# Side-chain replacements in a minibinder against a halobacterial blue copper protein

A site built largely from loops, with charged groups lying beside aromatic rings and proline, poses a chemical problem: a binder must cover the nonpolar surfaces while compensating any charges that it shields from water. The target here, a blue (type 1) copper domain-containing protein from Halobacteria, presented such a site to a 63-residue helical minibinder.

Target sequence: MTDQPRTSRRTALKLTGSALTATALAGCTGSLPGSGESKQKSSSKNKQKGKEIRLGAKQSGWQGGAPKSIKGKKNPTLTLQPGQKYTLTWESLDGKEHELYIVNKKDNPIVKSEDAEEKGKTVSTTFTASKKMVQYYCEYHPQSMRGNIKLQQK

Starting binder: QLMEQIYELFKEIKRLVKGYSSPEFERAYYRFRLYFKDGELYKAFEQLKIMKRLASDYARRQQ

Predicted structure:
């Protein structure tokens, strides 16, 4: 009947930005700044040099890796400085599906990592901390893999 | 049982929705996240079924 070709398809894909950013699509290259493998120590200019946070991802809870203050702790509270850039890297330790969200008080995602299901795979996300950030959690295991964020002024 | 169904359905939905979204889908997704976080698994699963229907309808129209 109707053969409205490209216009409809384009229009349907040009949803509101919030709708696109709210999708928890797996496997999408979410074009977040520094998403994926932004692990270039020696050269990168301004887009990566965030303070390091390292976590292990297990269905039973996030495992602290760095900084030293969270090492070995389960679901550690992350102490962040508003305005400071961070690179959060998590490694799958159990091969379950994981995807890290950082959320505000209404549980709306502010930062979303890529997902991963392969044991040993690492996922990195770079973001600037803000006062709206209150928790981080795995979208697939939101009760067992949930930690708090504490905002600390300089 | 229900948790396994939630995981499998949620993964299936993510494969279907490569780039798709709509206000209806986003509302169901928001409710799913709230219910799932609160351990309301049956209600969370109901939202996933709504999301699946919407995503499947979109995927079929792309053929």
């Amino acid at each position: 009947m109707t053969d409205q070709p490209r216009t409809s398809r384009r229009t349907a894909l040009k949803l509101t930005g919030s709708a696109l950013t709210a999708t928890a699509l797996a496997g999408c290259t979410g074009s977040l700044p520094g998403s994926g493998e932004s692990k270039q120590k020696s050269s990168s200019k301004n887009k990566q040099k965030g303070k390091e946070i390292r976590l292990g991802a297990k269905q039973s809870g996030w495992q602290g890796g760095a900084p030293k203050s969270i090492k070995g702790k389960k679901n550690p509270t992350l102490t962040l400085q508003p305005g400071q850039k961070y690179t959060l890297t998590w490694e799958s330790l159990d091969g379950k599906e994981h995807e890290l969200y950082i959320v505000n008080k209404k549980d709306n995602p502010i930062v979303k990592s890529e997902d991963a299901e392969e044991k040993g795979k690492t996922v990195s996300t770079t973001f600037t901390a803000s006062k709206k950030m209150v928790q981080y959690y795995c979208e697939y295991h939101p009760q067992s893999m949930r930690g708090n964020i504490k905002l600390q002024q300089k | 049982q229900l948790m396994e169904q939630i995981y499998e359905l949620f993964k299936e939905i993510k494969r279907l929705v490569k780039g798709y979204s709509s206000p209806e889908f986003e509302r169901a997704y928001y409710r799913f996240r709230l219910y799932f976080k609160d351990g309301e698994l049956y209600k969370a699963f109901e939202q996933l079924k709504i999301m699946k229907r919407l995503a499947s309808d979109y995927a079929r129209r792309q053929q």

All structures and binding outcomes described here came from computation, and none was measured. Each mutant was made from, and compared with, the working design, meaning the best variant up to that point. Replacements always refer to the binder.

## p.Lys14Tyr

Replacing Lys14 in helix 1 with tyrosine had a negative predicted effect. The lysine had formed salt bridges with target Glu99 and Glu139, and had both lain against and hydrogen-bonded to target Tyr140. The mutant could not be placed reliably, plausibly because a neutral ring cannot balance those carboxylates.

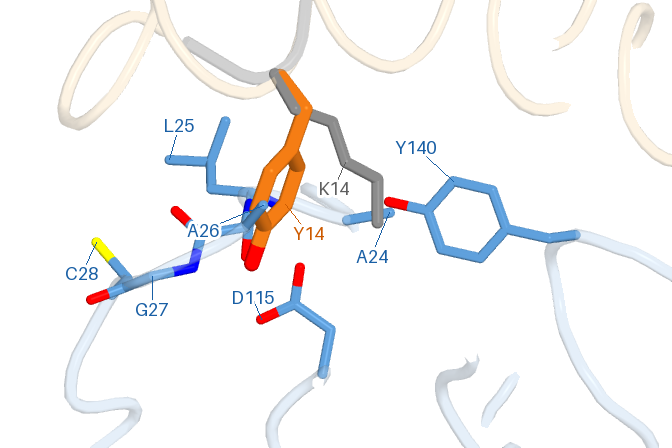
p.Lys14Tyr overlaid on the earlier pose near target Asp115 and Tyr140, with the old side chain gray, the new one orange and target residues blue. In every panel, a dashed line is a polar contact in that particular model; the text follows the consensus of the predictions, so the two can differ.

## p.Lys14Phe

With phenylalanine at the same position, the predicted effect was again negative. No dependable binding mode emerged. Both rings offered surface for packing but removed the charge, suggesting that packing alone could not substitute for the salt bridges. Lys14 was retained.

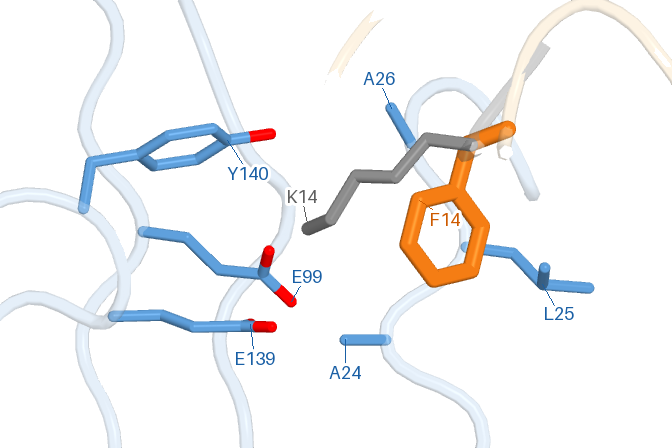
p.Lys14Phe overlaid on the earlier pose near target Glu99, Glu139 and Tyr140.

## p.Ser21Asp

Exchanging loop residue Ser21 for aspartate was predicted to be about neutral. The binder shifted, but neither side chain made a lasting target contact, so the added charge apparently had little to act on. Serine stayed.

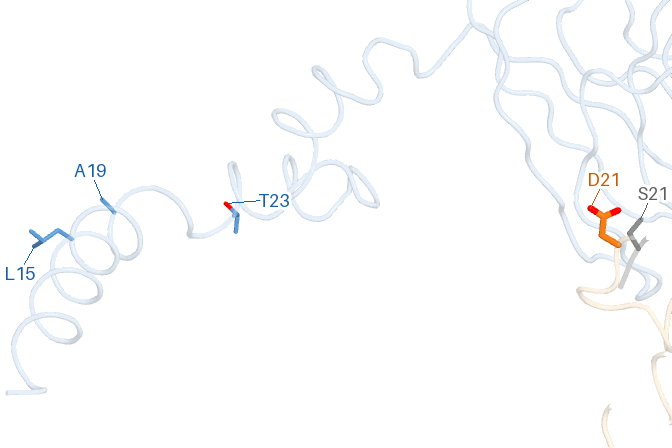
p.Ser21Asp with target Leu15, Ala19 and Thr23.

## p.Phe10Ile

The predicted effect of isoleucine in place of Phe10 was negative. This helix 1 ring had rested against target Glu139 and Tyr140, and without it the binder's placement became uncertain. A smaller, branched side chain probably could not reproduce its broad, flat contact.

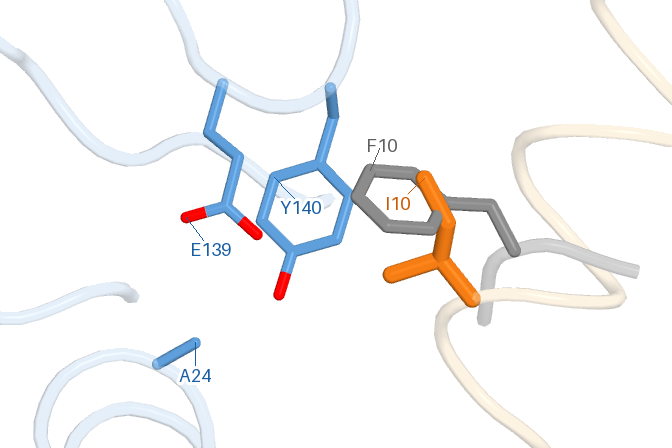
p.Phe10Ile with target Glu139 and Tyr140.

## p.Leu34Asn

In helix 2, changing Leu34 to asparagine gave a negative predicted effect. Leucine had only grazed target Asp107, which hardly explained why the mutant lacked a well-defined complex. Asparagine's lower helix propensity may have contributed.

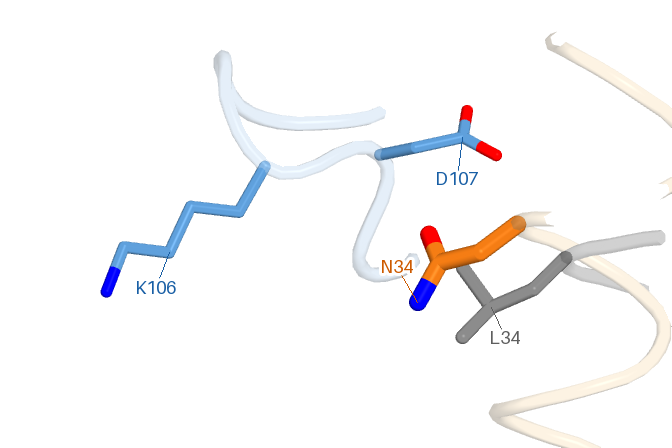
p.Leu34Asn with target Lys106 and Asp107.

## p.Lys11Asn + p.Glu26Arg

Asparagine at position 11 together with arginine at 26 had a negative predicted effect. Lys11 in helix 1 had formed a salt bridge with target Glu117, whereas Glu26 in helix 2 had no consistent partner. Losing that bridge could explain the mutant's uncertain placement, but the two replacements were not separated.

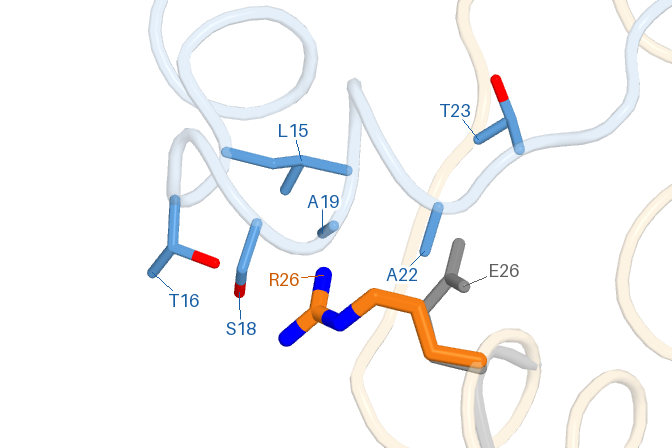
p.Glu26Arg overlaid on the earlier pose near target Leu15, Ala19 and Thr23.

## p.Tyr7Lys

When lysine replaced Tyr7 in helix 1, the predicted effect was negative. Tyrosine had made only light contact with target Gln59, Tyr140 and His141, yet the mutant had no reliable binding mode. Even a loosely seated ring may have suited this partly aromatic patch better than a flexible cation.

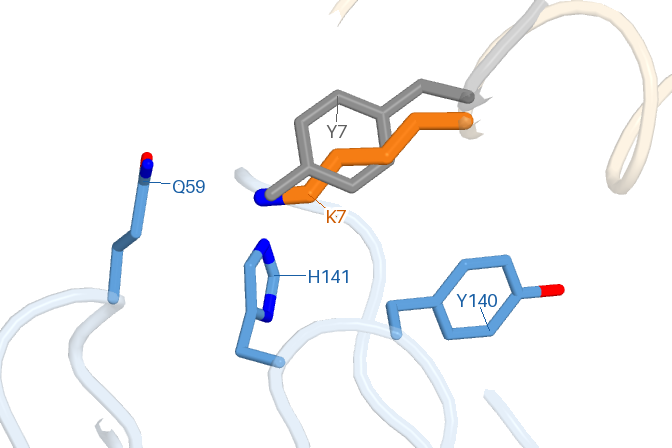
p.Tyr7Lys overlaid on the earlier pose near target Gln59, Tyr140 and His141.

## p.Glu26Asp

Shortening Glu26 to aspartate left the prediction essentially unchanged. The binder moved, and a previously unengaged position gained a salt bridge with target Arg9. An exposed ion pair may barely repay the cost of displacing water. The starting sequence remained the working design.

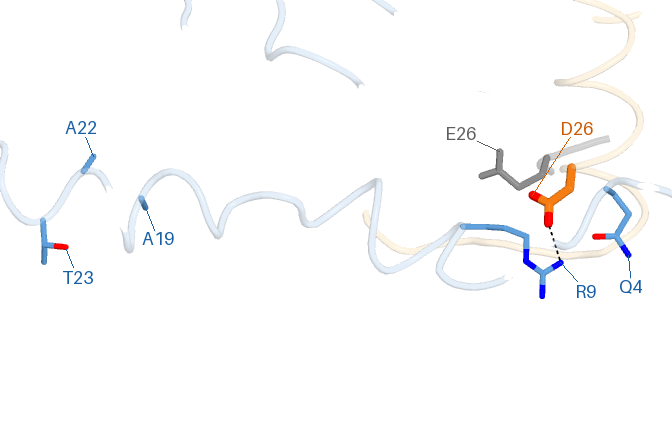
p.Glu26Asp with target Gln4, Arg9 and Thr23.

## p.Lys11Arg + p.Glu26Arg

Arginines at both 11 and 26 produced a negative predicted effect. Position 11 kept the charge that had paired with target Glu117, but the complex was poorly defined. Arginine's different geometry might have been responsible, as might the charge reversal at 26 shared with the earlier double mutant.

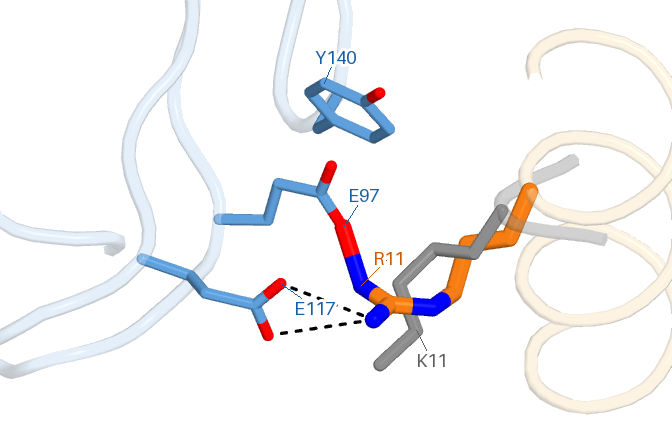
p.Lys11Arg with target Glu97, Glu117 and Tyr140.

## p.Val17Ala + p.Tyr29Lys

Alanine at 17 combined with lysine at 29 had a large positive predicted effect, and this mutant became the working design. In helix 2, Tyr29 had hydrogen-bonded to target Tyr101 and Glu139; Lys29 instead formed a salt bridge with Glu139. The binder shifted, bringing its Tyr7 and Lys11 against target Glu97, with Tyr7 also hydrogen-bonding to that residue's backbone.

Position 17 in helix 1 had no persistent target contact before or after. The new ion pair was therefore the more obvious explanation, although an indirect contribution from alanine could not be excluded.

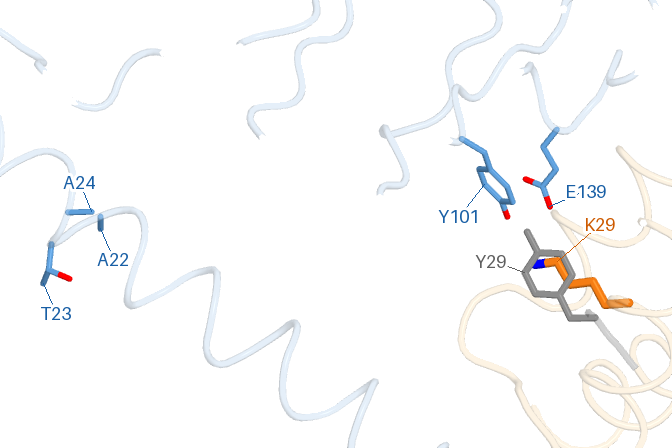
p.Tyr29Lys with target Tyr101 and Glu139.

## p.Phe32Tyr + p.Lys37Arg

For tyrosine at 32 and arginine at 37, both in helix 2, the predicted effect was positive, and both were carried forward. Tyr32 brushed target Glu139, where phenylalanine had made no regular contact. Lys37 had lain against target Asp107 and Arg146; Arg37 kept only the latter contact, with the two positive charges close together. Guanidinium groups can stack, but these contacts did not clearly explain the gain.

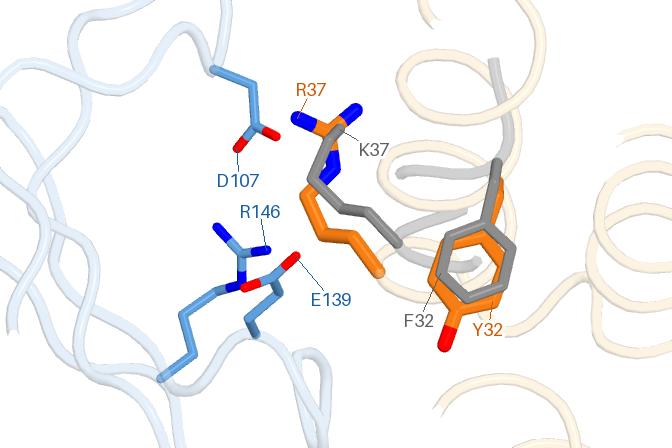
p.Phe32Tyr + p.Lys37Arg with target Asp107, Glu139 and Arg146.

## p.Phe10Leu + p.Lys14Ala

Leucine at 10 with alanine at 14 had a strongly negative predicted effect. The pair removed both the ring lying on target Glu139 and Tyr140 and the charge bridging target Glu99 and Glu139. No convincing complex remained, consistent with the earlier single replacements, although each residue's share of the loss was unknown.

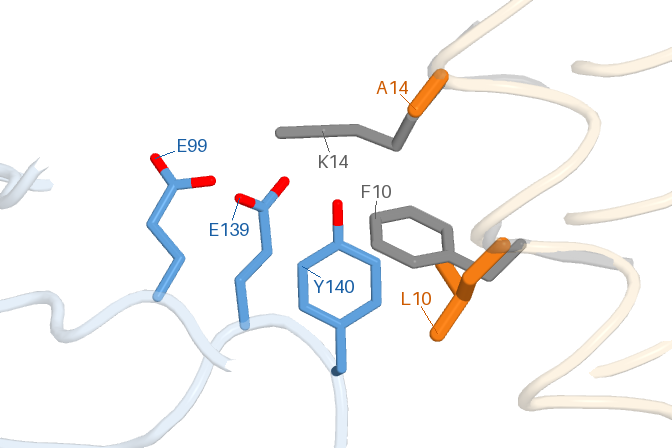
p.Phe10Leu + p.Lys14Ala overlaid on the earlier pose near target Glu99, Glu139 and Tyr140.

## p.Tyr7Gln + p.Leu34Lys

Introducing glutamine at 7 and lysine at 34 also gave a large negative predicted effect. Tyr7 had by now settled against target Lys96, Glu97, Tyr140 and His141, and Leu34 against target Asp107. The mutant could not be positioned with confidence, suggesting that any attraction between lysine and aspartate failed to offset lost packing.

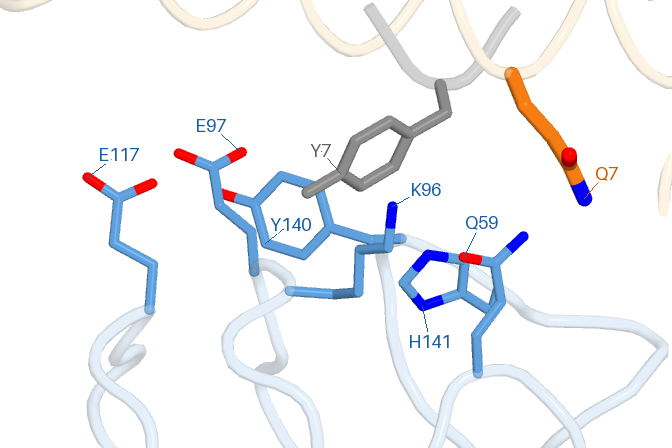
p.Tyr7Gln with target Lys96, Glu97, Tyr140 and His141.

## p.Tyr32Glu

Glutamate in place of Tyr32 had a negative predicted effect. The light contact with target Glu139 disappeared, although binder Arg33 gained packing against target Tyr137. Repulsion between the new carboxylate and Glu139 was a plausible cause.

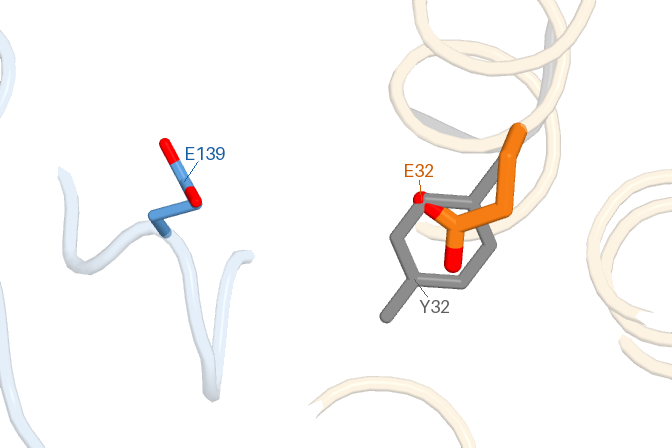
p.Tyr32Glu with target Glu139.

## p.Phe10Leu + p.Arg33Ile

With leucine at 10 and isoleucine at 33, the predicted effect was strongly negative. Arg33 in helix 2 had held target Asp107 through a salt bridge and a hydrogen bond to its backbone. The mutant gave up this side chain and the Phe10 ring, and its placement was unresolved. Earlier results cast suspicion on position 10 without clearing isoleucine at 33.

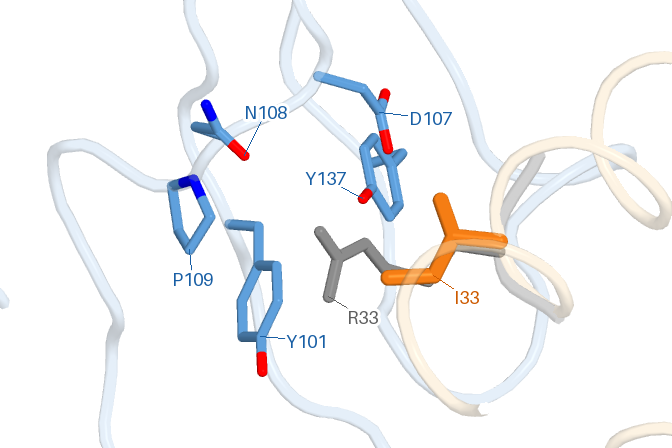
p.Arg33Ile overlaid on the earlier pose near target Asp107, Asn108 and Tyr137.

## p.Tyr7Arg + p.Phe36Arg

Placing arginine at both 7 and 36 led to a large negative predicted effect. Tyr7 had packed among target Lys96, Glu97, Tyr140 and His141, while Phe36 in helix 2 had covered target Pro142. No trustworthy arrangement was found, perhaps because strongly hydrated cations were poor substitutes for one or both rings.

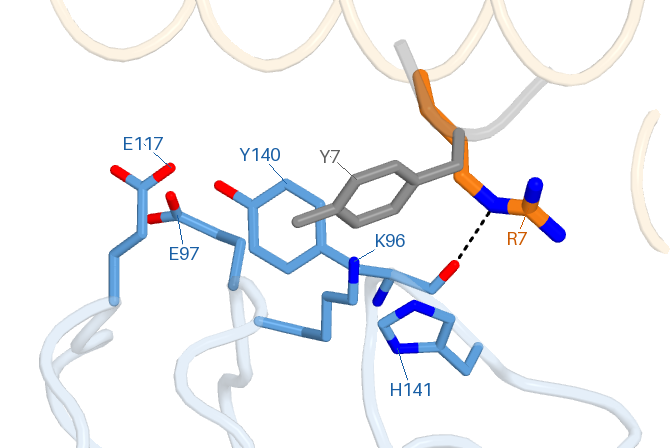
p.Tyr7Arg with target Lys96, Glu97, Tyr140 and His141.

## p.Phe36Met

The predicted effect of methionine at position 36 was positive, and it entered the working design. Old and new side chains both rested on target Pro142, so the contacts alone did not explain the difference. A flexible nonpolar chain may have fitted the proline ring more closely.

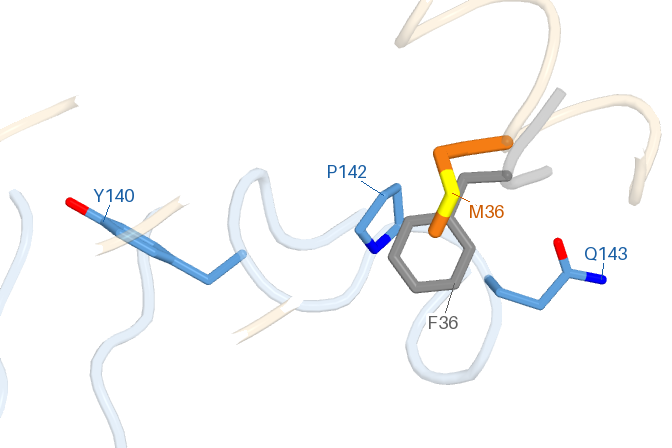
p.Phe36Met with target Tyr140, Pro142 and Gln143.

## p.Arg33Met

Replacing Arg33 with methionine had a positive predicted effect, and the change was kept. Arginine's polar bonds to target Asp107 and Asn108 gave way to packing against target Tyr137, Glu139 and Pro142. As the binder shifted, its Tyr7 left target Lys96 and Glu97, gaining contact with target Gln59 and Pro142 and a hydrogen bond to the Gln143 backbone. The new packing and seating together apparently outweighed the lost bonds.

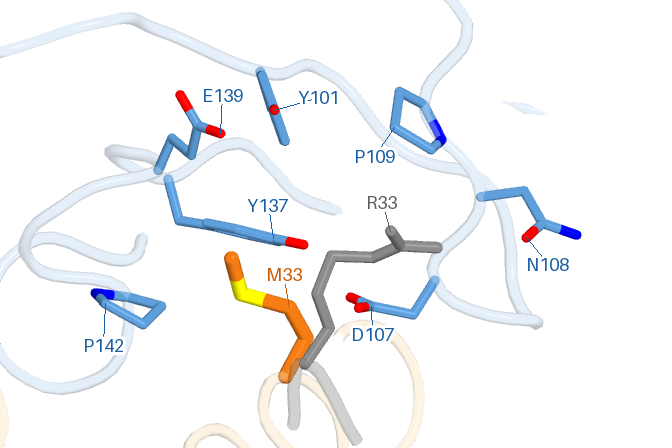
p.Arg33Met with target Asp107, Asn108, Tyr137, Glu139 and Pro142.

## The resulting design

The best design carried p.Val17Ala + p.Tyr29Lys + p.Phe32Tyr + p.Arg33Met + p.Phe36Met + p.Lys37Arg. Relative to the start, the combined predicted effect was strongly positive, and the interface was modelled with confidence.

Final binder: QLMEQIYELFKEIKRLAKGYSSPEFERAKYRYMLYMRDGELYKAFEQLKIMKRLASDYARRQQ

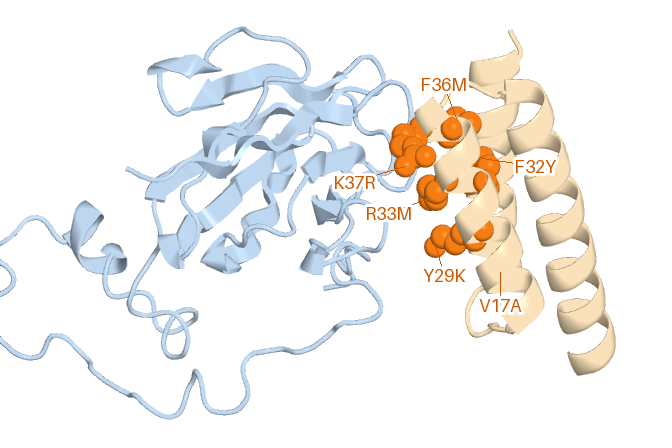
The whole final complex, with the target pale blue, the binder pale orange and side chains that differ from the start as orange spheres.

## What the predictions favored at this site

On binder helix 1, the predictions favored aromatic rings at 7 and 10. Tyr7 lay along the target loop from Tyr140 to Ser144, hydrogen-bonding to Gln143 and Ser144, while Phe10 covered target Glu139 and Tyr140. Lysines matched the nearby acids: binder Lys14 and Lys29 paired with target Glu139, and Lys11 with target Glu117. Of these lysines, only Lys14 was tested alone.

On helix 2, the predictions favored flexible, nonpolar methionines at 33 and 36 around target Pro142, accompanied by Leu34 against target Asp107 and Arg37 against target Arg146. Binder Met3, Glu4 and Tyr30 also made contacts but were never varied.

The changes to avoid, by these predictions, were removing the ring at 7 or 10, neutralizing Lys14, placing an acid at 32 and making position 34 polar. Added positive charge was not enough in itself: the favored binder paired its lysines with particular carboxylates and kept uncharged side chains over the target's proline and neighboring rings.